# Reading an interface one change at a time: a minibinder against a DUF2634 domain-containing protein

The target is a DUF2634 domain-containing protein from Ruminiclostridium; the sequence shown may be one domain of it.

Target sequence: MEIEDFVLDDHYYETEAEGVLVKIHKDSMNQNTVAYANKILDLYFYKKPEIIEYILNYCVLDFYEGNYNRDEILERLKEADIEIVNDRWGCLSWKKHDLDEHIIQVEFNDEMQLSYVSIES

The binder is a 68-residue minibinder, and its starting sequence is the first template.

Starting binder: MELTVDELIAELERRYAETDDPFARFNIEESLERLRAIRAVFGGGVRLELDPESNRVNSSQVHELEAQ

Backbone model:
């Protein structure tokens, strides 16, 4: 992705790359955050099975217990959006999944080091 | 609201005991886990911001603290 590929939409500069929506906070947009976004996009695809396993074990299996099993969650989860807060951290968000109205998020820093998983309204 | 980690843990434990909303309880449990991890590394005197409507700790503050 190049800085020129991003289009401002409200509070975010946005582009789609390799079927993934990539968003950069408008106040943080520069060549360094674009470079970080490119690194994160590559790491997302490289680590995707590990990322999904992490969120399932953190809380998603427990939250959806009684509604969906692991295989049903995996089938319904779909692709994440990438949100870059600055050149050091961001989050992955599953907003368009077929589970319910909640948003599933995981925070990352540095080179896709995962931390907190959340489920939001 | 800005409080110390120790104070935030106490406040969230109080809110957890007072609510029967499963969504609120999940968010409080998540925030407690996050605060206890911060306390273990940085101490209970660290001041952080909590959103009282969502019961969530300010993620920017946490990421800045952990980057030191």
């Amino acid at each position: 992705m190049e800085i020129e590929d991003f289009v401002l939409d409200d509070h975010y500069y946005e582009t789609e790359a390799e079927g993934v929506l990539v968003k950069i906070h408008k106040d943080s947009m520069n060549q360094n955050t674009v470079a970080y976004a490119n690194k994160i996009l590559d790491l997302y695809f490289y680590k995707k099975p590990e990322i999904i396993e992490y969120i399932l074990n953190y809380c998603v299996l427990d939250f959806y217990e009684g509604n969906y099993n692991r295989d049903e969650i995996l089938e319904r989860l779909k692709e994440a959006d990438i949100e870059i807060v600055n050149d050091r951290w961001g989050c992955l968000s599953w907003k368009k999944h077929d589970l319910d109205e909640h948003i599933i998020q995981v925070e990352f820093n540095d080179e896709m080091q995962l931390s907190y998983v959340s489920i939001e309204s | 609201m800005e409080l110390t980690v120790d104070e935030l843990i106490a406040e969230l434990e109080r809110r957890y005991a007072e609510t029967d909303d499963p969504f609120a309880r999940f968010n409080i449990e998540e925030s407690l886990e996050r605060l206890r991890a911060i306390r273990a590394v940085f101490g209970g005197g660290v001041r952080l911001e909590l959103d009282p409507e969502s019961n969530r700790v300010n993620s920017s503050q946490v990421h800045e603290l952990e980057a030191q």

Every structure here is a computed model, and every statement about binding is a computational prediction, not a laboratory measurement.

## Trial 1: F23Y + H63E

Two binder positions change together. Phe23, on helix 2, lies against the target's His102, Ile119 and Glu120. His63, on helix 3, rests on the target's Trp89 and hydrogen-bonds to its Glu107. Tyrosine adds a hydroxyl to the ring at 23, and glutamate puts an acid at 63. Relative to the template, is the double variant predicted to be a tighter or a looser binder of the target?

Looser, by a wide predicted margin, so the template stays as it was. The model finds no placement of this variant that it trusts, which leaves no new contacts to read. One likely factor is charge: Glu63 would bring a negative side chain towards the target's Glu107, which is also negative. The pair was tried together, so the share owed to F23Y is unknown.

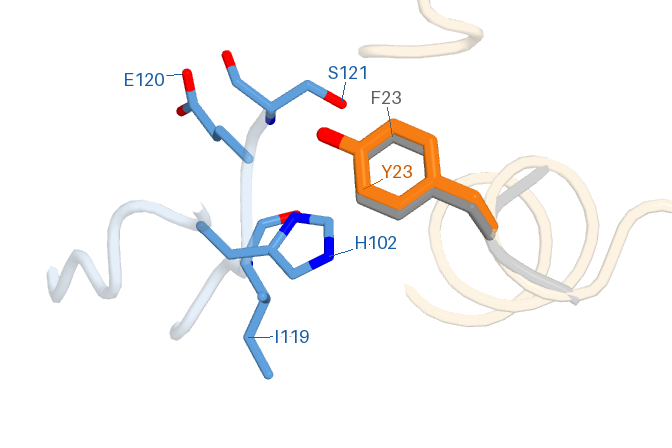
In this close-up of F23Y, laid onto the earlier design's pose, the old side chain is gray, the new one orange, and the target's His102, Ile119, Glu120 and Ser121 blue. Here and below, any dashes link polar atoms that lie close in one sampled model; a bond that most other predictions lack is treated as absent in the text.

## Trial 2: R34S + A37P

Both changes fall on helix 2 of the binder. Arg34 forms a salt bridge with the target's Glu107 and lies against its Tyr116. Ala37 only grazes that same tyrosine. Serine is short and uncharged, and proline is a poor fit inside most helices. Will R34S + A37P let the binder engage the target more strongly, as predicted?

No, much less strongly in the prediction, and the template is kept. Again the modelled complex is too uncertain to give contacts for either new residue. Serine cannot replace arginine's positive charge opposite Glu107, and proline may disturb the helix; either could contribute, and this trial cannot separate them.

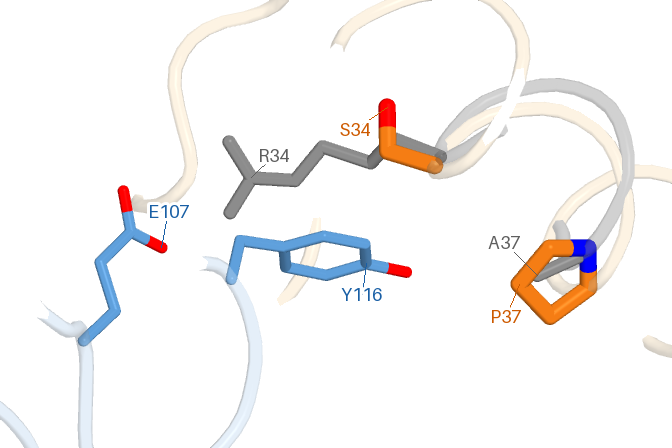
R34S and A37P are shown on the earlier design's pose, beside the target's Glu107 and Tyr116.

## Trial 3: E30Y + S59W

Glu30, on the binder's helix 2, hydrogen-bonds to the target's Tyr58 and packs against it. Ser59, on helix 3, sits on the target's Trp89 and hydrogen-bonds to Glu107. Both are replaced by large aromatic residues. Would E30Y + S59W be predicted to help or hurt the interaction with the target?

Hurt, and badly, by prediction; the template does not change. No reliable arrangement of the complex emerges, so the new contacts are unknown. Size is a plausible reason, since tryptophan is far bulkier than serine and may not fit where Ser59 sat. The effect of Tyr30 alone remains open.

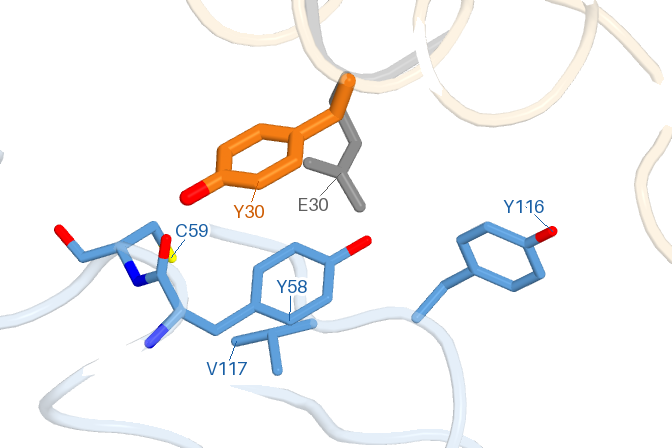
This view shows E30Y on the earlier design's pose, with the target's Tyr58, Cys59, Tyr116 and Val117.

## Trial 4: V41K + S60R

Val41, towards the end of the binder's helix 2, has no steady contact with the target. Ser60, on helix 3, just brushes the target's Trp89. Each becomes a long, positively charged residue. For predicted binding to the target, is this variant an upgrade or a downgrade?

An upgrade, by a plain predicted margin, and the double variant becomes the new template. Lys41 still makes no steady contact. Arg60 reaches lightly over the target's His25, Val85 and Trp89. The target carries more acidic than basic residues, so added positive charge may help in a general way, but the two changes cannot be ranked against each other.

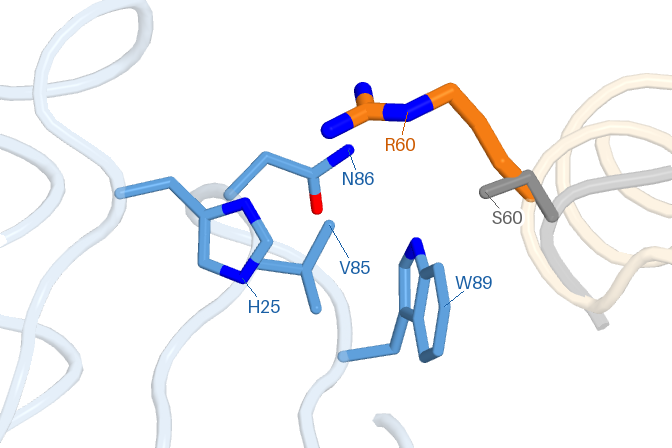
The close-up shows S60R near the target's His25, Val85, Asn86 and Trp89.

## Trial 5: F26D + E30P

In the new template, the binder's Phe26 is buried among the target's Tyr58, Cys59, Phe63, Val117 and Ile119. Glu30, one helical turn along, packs on Tyr58. The trial swaps the ring for a small acid and the glutamate for a proline. Is the variant predicted to be a tighter or a looser binder than the template?

Neither; predicted affinity roughly matches the template, which is retained. Asp26 only skims the target's Asp62 and Phe63, and Pro30 packs on Tyr116. Asn27 loses its hydrogen bond to the backbone of Ile119, and Arg56 moves from Ser118 to Tyr116. In return, Glu33 packs on Tyr58 and Arg34 hydrogen-bonds to Ser115. These gains may offset the losses, but the contacts do not clearly explain so even a result.

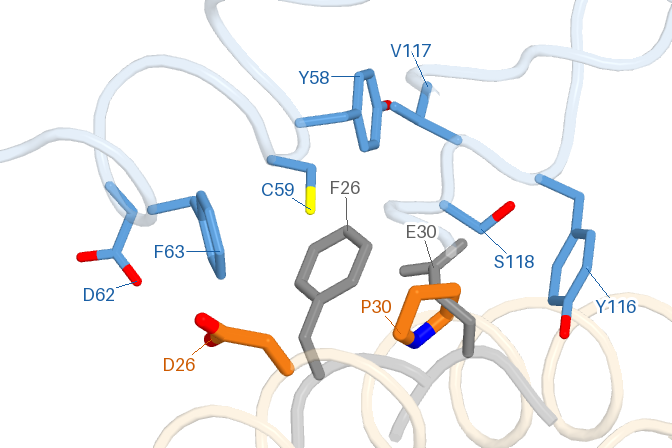
F26D and E30P appear with the target's Tyr58, Cys59, Asp62, Phe63, Tyr116, Val117 and Ser118.

## Trial 6: S59V

Here a single change is tested. The binder's Ser59 packs on the target's Trp89 and hydrogen-bonds to Glu107. Valine is only modestly larger, but its side chain is entirely nonpolar. Will S59V let the binder engage the target more strongly in the prediction?

No, far less strongly, it is predicted, and the template stands. The model cannot place the variant with confidence. Because nothing else changes, the loss belongs to this substitution. Valine's side chain cannot form a hydrogen bond, so the lost link to Glu107 is a likely reason.

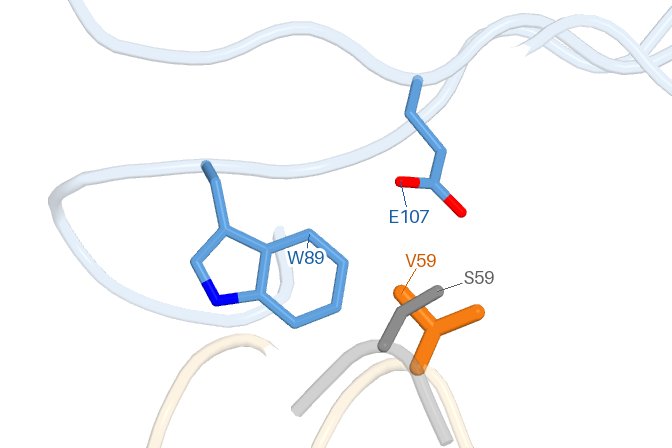
S59V is shown beside the target's Trp89 and Glu107.

## Trial 7: F23G + R56Y

The binder's Phe23 now packs on the target's Phe63, His102 and Ile119. Arg56, on strand 3, forms salt bridges with Glu107 and Glu120, and both packs on and hydrogen-bonds to Ser118. Glycine removes the first side chain altogether; tyrosine removes the second one's charge. Would the pair be predicted to help or hurt the interaction?

Hurt, severely, in the prediction, so the template carries on. No dependable pose comes back. Glycine offers no ring to cover the greasy patch, and tyrosine cannot form arginine's salt bridges. Both losses probably matter, in unknown proportion.

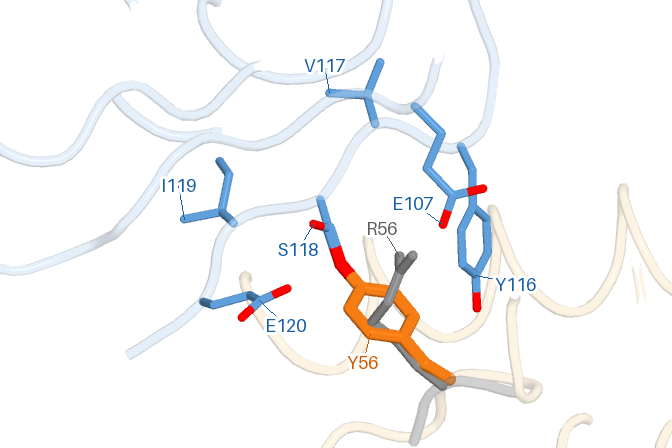
The view centres on R56Y, with the target's Glu107, Tyr116, Val117, Ser118, Ile119 and Glu120.

## Trial 8: R34F

Arg34 returns, this time alone. In the binder it pairs with the target's Glu107 and lies against Tyr116. Phenylalanine could still stack on a tyrosine, but it has no charge. For predicted binding, is R34F an upgrade or a downgrade?

A downgrade, and a large one by prediction; the template is unchanged. The variant's placement is too doubtful to list contacts. With only one change made, the cost can be assigned to it: an aromatic ring does not appear to make up for the positive charge that answers Glu107.

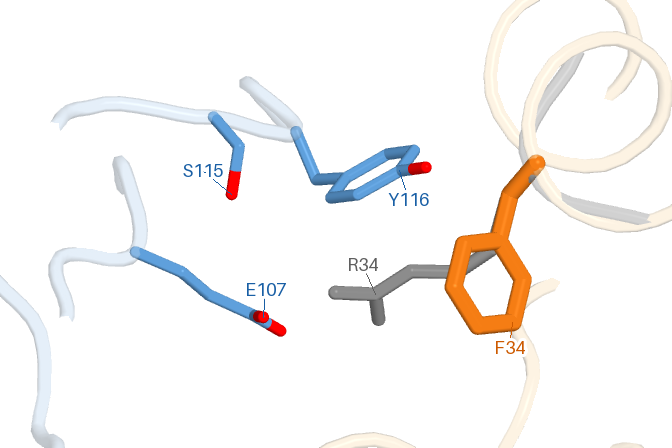
R34F is laid onto the earlier design's pose, near the target's Glu107, Ser115 and Tyr116.

## Trial 9: F23H + H63K

The binder's Phe23 covers the target's Phe63, His102 and Ile119, while His63 packs on Trp89 and hydrogen-bonds to Glu107. Histidine is a smaller, more polar ring than phenylalanine. Lysine is long, flexible and positively charged. Relative to the template, is the variant predicted to bind tighter or looser?

Much looser, according to the prediction, and the template is kept. There is no trustworthy model of the new contacts. A positive charge near Glu107 should not be unwelcome in itself, so lysine's lack of a flat ring to set against Trp89 may matter, as may the more polar ring at 23. The trial does not say which weighs more.

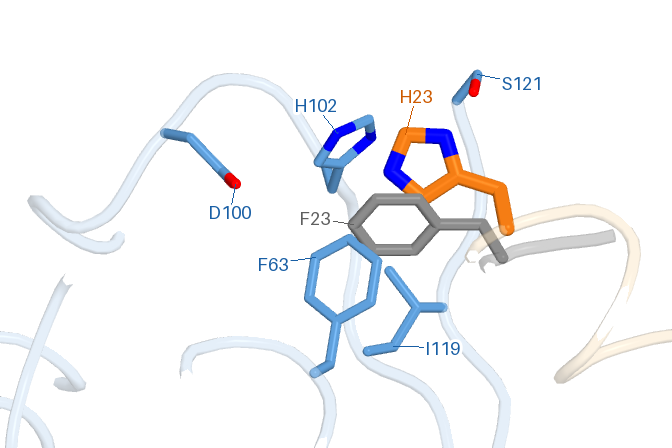
F23H is pictured with the target's Phe63, Asp100, His102, Ile119 and Ser121.

## Trial 10: I38V

Ile38 lies on the binder's helix 2 but has no steady contact with the target. Valine is the same kind of side chain, one carbon shorter. Will I38V let the binder engage the target more strongly, by prediction?

Yes, far more strongly in the prediction, and I38V joins the template. Val38 itself still touches nothing on the target. Elsewhere, Asn27 now packs on Ser118, and Glu30 packs on Tyr116 and Val117. The smaller side chain may let the helix settle slightly differently, but these modest gains do not fully account for so large a step.

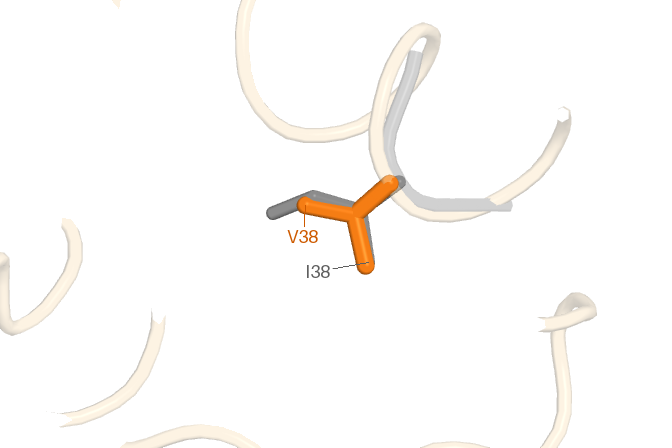
I38V is shown alone, as no target residue is close enough to be drawn.

## Trial 11: E30V + V57F

In the current template, the binder's Glu30 hydrogen-bonds to the target's Tyr58 and to the backbone of Val117, and packs on Tyr58, Tyr116 and Val117. Val57, on strand 3, uses its own backbone to hydrogen-bond to Tyr116. Would E30V + V57F be predicted to help or hurt?

Hurt, by a wide predicted margin; the template holds. The modelled pose is not reliable enough to describe. Valine at 30 cannot make either of glutamate's side-chain hydrogen bonds, a likely part of the loss. Phenylalanine at 57 is much larger than valine and may crowd the strand, but its share is not isolated.

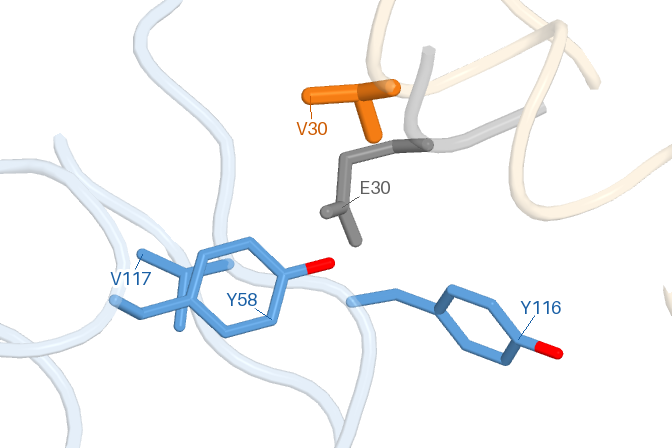
E30V is shown with the target's Tyr58, Tyr116 and Val117.

## Trial 12: F23Y + E30Q

Both positions have appeared before, now with gentler partners. The binder's Phe23 packs on the target's Phe63, His102 and Ile119; Glu30 has the contacts just described. Tyrosine keeps the aromatic ring, and glutamine keeps glutamate's size while losing its charge. For predicted binding, is this an upgrade or a downgrade?

Neither; the prediction calls it a sideways move, and the template stays. Tyr23 packs on the same three residues as before. Gln30 keeps its packing and its hydrogen bond to the backbone of Val117, losing only the one to Tyr58. Similar shapes preserving most contacts is a sensible reading of the near tie.

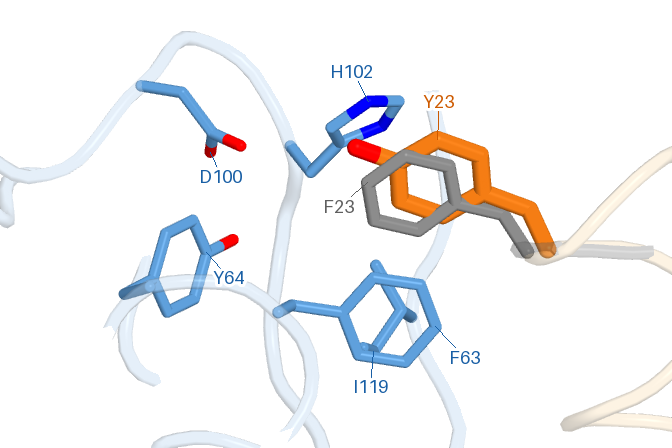
F23Y is shown beside the target's Phe63, Tyr64, Asp100, His102 and Ile119.

## Trial 13: F23W + F26Y

The two phenylalanines of the binder's helix 2 change together. Phe23 has the contacts above, and Phe26 packs on the target's Tyr58, Cys59, Phe63, Val117, Ser118 and Ile119. Both replacements are aromatic. Is the variant predicted to be a tighter or a looser binder?

Looser, and by a lot in the prediction, so the template remains. Trp23 keeps Phe63 and Ile119 but exchanges His102 for Glu120. Tyr26 keeps only Cys59 and adds Asp62. Asn27 loses its contacts with Ser118 and the backbone of Ile119, and Glu30 loses its hydrogen bond to Tyr58. Tryptophan's bulk and tyrosine's polar hydroxyl may both fit this snug, greasy site poorly.

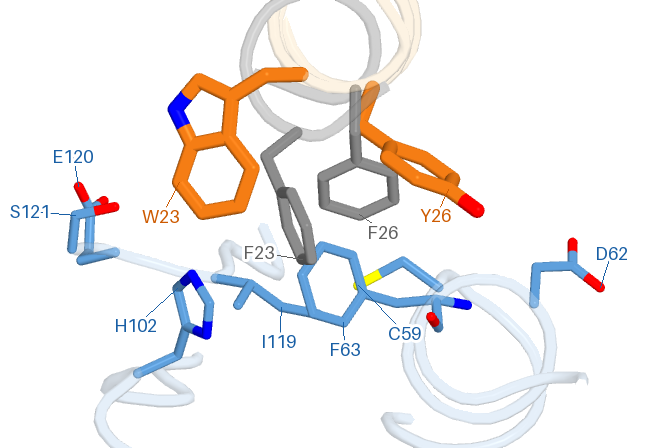
F23W and F26Y appear with the target's Cys59, Asp62, Phe63, His102, Ile119, Glu120 and Ser121.

## Trial 14: E13Q

Glu13 is on the binder's helix 1 and has no steady contact with the target. Glutamine is nearly the same size but neutral. Will E13Q let the binder engage the target more strongly in the prediction?

No, about as strongly, it is predicted, and the template is not replaced. Gln13 makes no steady contact either. A charge removed away from the interface, with shape nearly unchanged, would plausibly matter little.

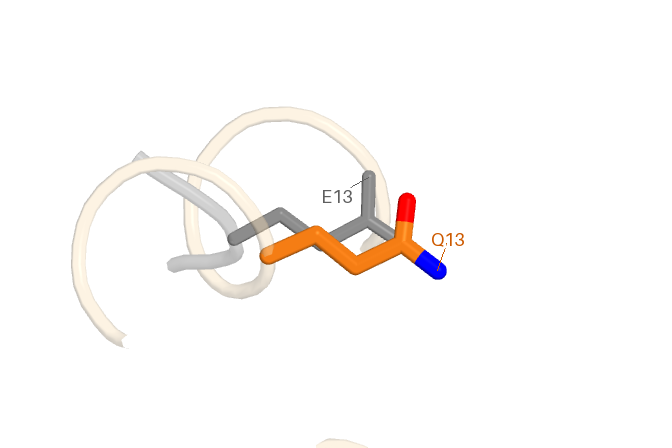
E13Q is shown on its own, with no target residue near enough to draw.

## Trial 15: Y16L + E66A

Tyr16, on the binder's helix 1, and Glu66, on helix 3, both lack steady contact with the target. Leucine is nonpolar and smaller than tyrosine; alanine is small and uncharged. Would the pair be predicted to help or hurt the interaction?

Help, plainly, by prediction, and both changes enter the template. Neither Leu16 nor Ala66 touches the target steadily, so the contacts do not explain the gain. An effect on the binder's own packing is possible, but it is a guess, and the two changes are not separated.

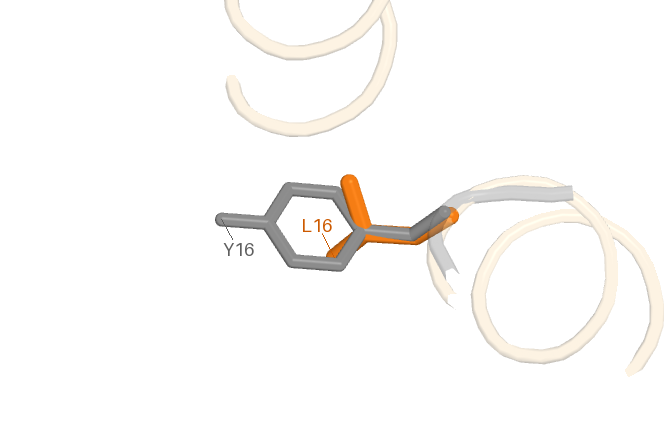
The close-up shows Y16L, with no target residue close enough to appear.

## Trial 16: F26L

Phe26 is now tested alone. It packs on the target's Tyr58, Cys59, Phe63, Val117, Ser118 and Ile119. Leucine is also greasy, but smaller and not aromatic. For predicted binding, is F26L an upgrade or a downgrade?

A downgrade, a plain one in the prediction, and the template is kept. Leu26 still packs on Cys59, Phe63, Ser118 and Ile119 but loses Tyr58 and Val117. Asn27 gives up both its contacts, and Glu33 its hydrogen bond to Tyr58. Arg34 gains a hydrogen bond to Ser115, and Ala67 packs on Arg88. The smaller side chain probably fills the site less well.

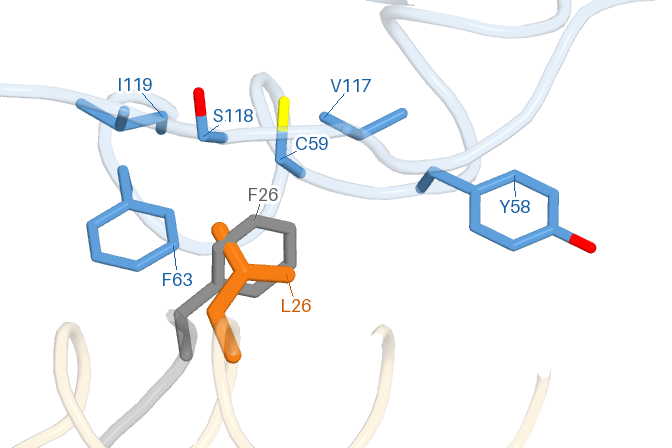
F26L is shown with the target's Tyr58, Cys59, Phe63, Val117, Ser118 and Ile119.

## Trial 17: E30N + R34Y

The binder's Glu30 bonds to the target's Tyr58 and the backbone of Val117, while Arg34 holds Glu107 and lies on Tyr116. Asparagine is a shorter, neutral relative of glutamate; tyrosine is aromatic and uncharged. Is the variant predicted to be a tighter or a looser binder than the template?

Looser, by a large predicted margin, and the template is unchanged. Asn30 keeps Val117 but loses Tyr58 and Tyr116. Tyr34 still packs on Tyr116 without the salt bridge to Glu107. Ser31, Val57 and Ser59 all gather on Tyr116, and Ser59 leaves Trp89. The missing charge at 34 is a likely contributor, consistent with the earlier trials there.

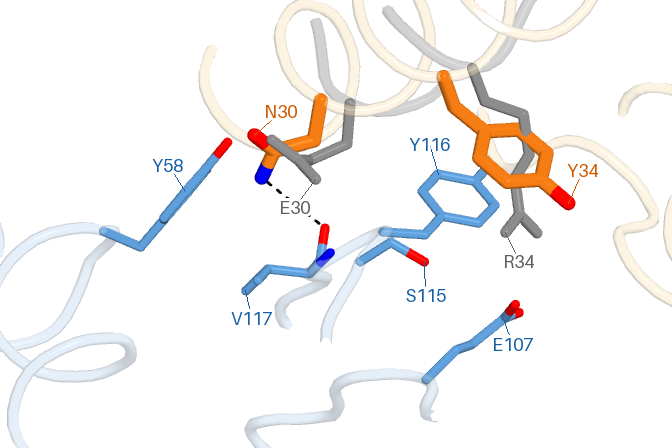
E30N and R34Y are shown with the target's Tyr58, Glu107, Ser115, Tyr116 and Val117.

## The best design

The overall best is the template after trial 15, carrying V41K, S60R, I38V, Y16L and E66A. It is predicted to bind far better than the starting design.

Final binder: MELTVDELIAELERRLAETDDPFARFNIEESLERLRAVRAKFGGGVRLELDPESNRVNSRQVHELAAQ

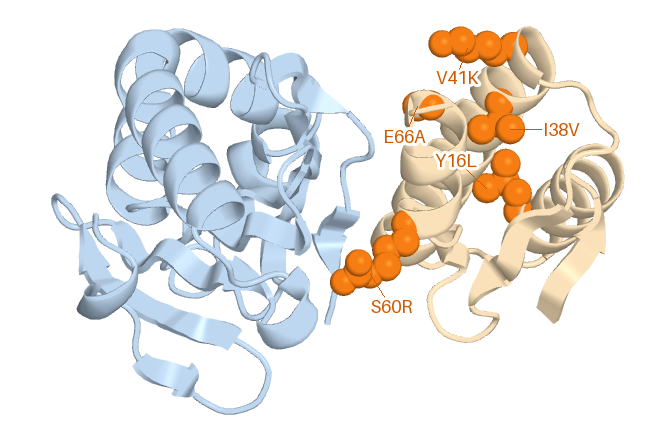
The whole final complex has the target in pale blue and the binder in pale orange, with the side chains that differ from the start as orange spheres.

## What this target wants from a binder

The predictions favor a greasy, aromatic anchor on helix 2. Phe26 suits the pocket around the target's Tyr58, Phe63, Val117 and Ile119; leucine alone weakens it, though aspartate paired with E30P came out even, so the rule has an exception. At 23, phenylalanine serves well and tyrosine can be tolerated. Glycine, histidine and tryptophan all appeared in failing pairs, which is suggestive rather than conclusive.

Around that anchor, the target's Glu107 calls for partners. Arginine at 34 is the clearest need: phenylalanine alone fails, as do the pairs with serine and tyrosine. Serine at 59 should stay small and able to hydrogen-bond. His63 and Arg56 look worth keeping, though their replacements were tested only in pairs. At 30, a side chain of glutamate's length that can hydrogen-bond is the safer choice; glutamine is tolerated, while the even result with proline keeps that lesson tentative.

Finally, the predicted gains came from positions with little or no contact with the target. The predictions favor leaving the working contacts alone and adjusting the residues around them, while accepting that the reason for such gains may stay hidden.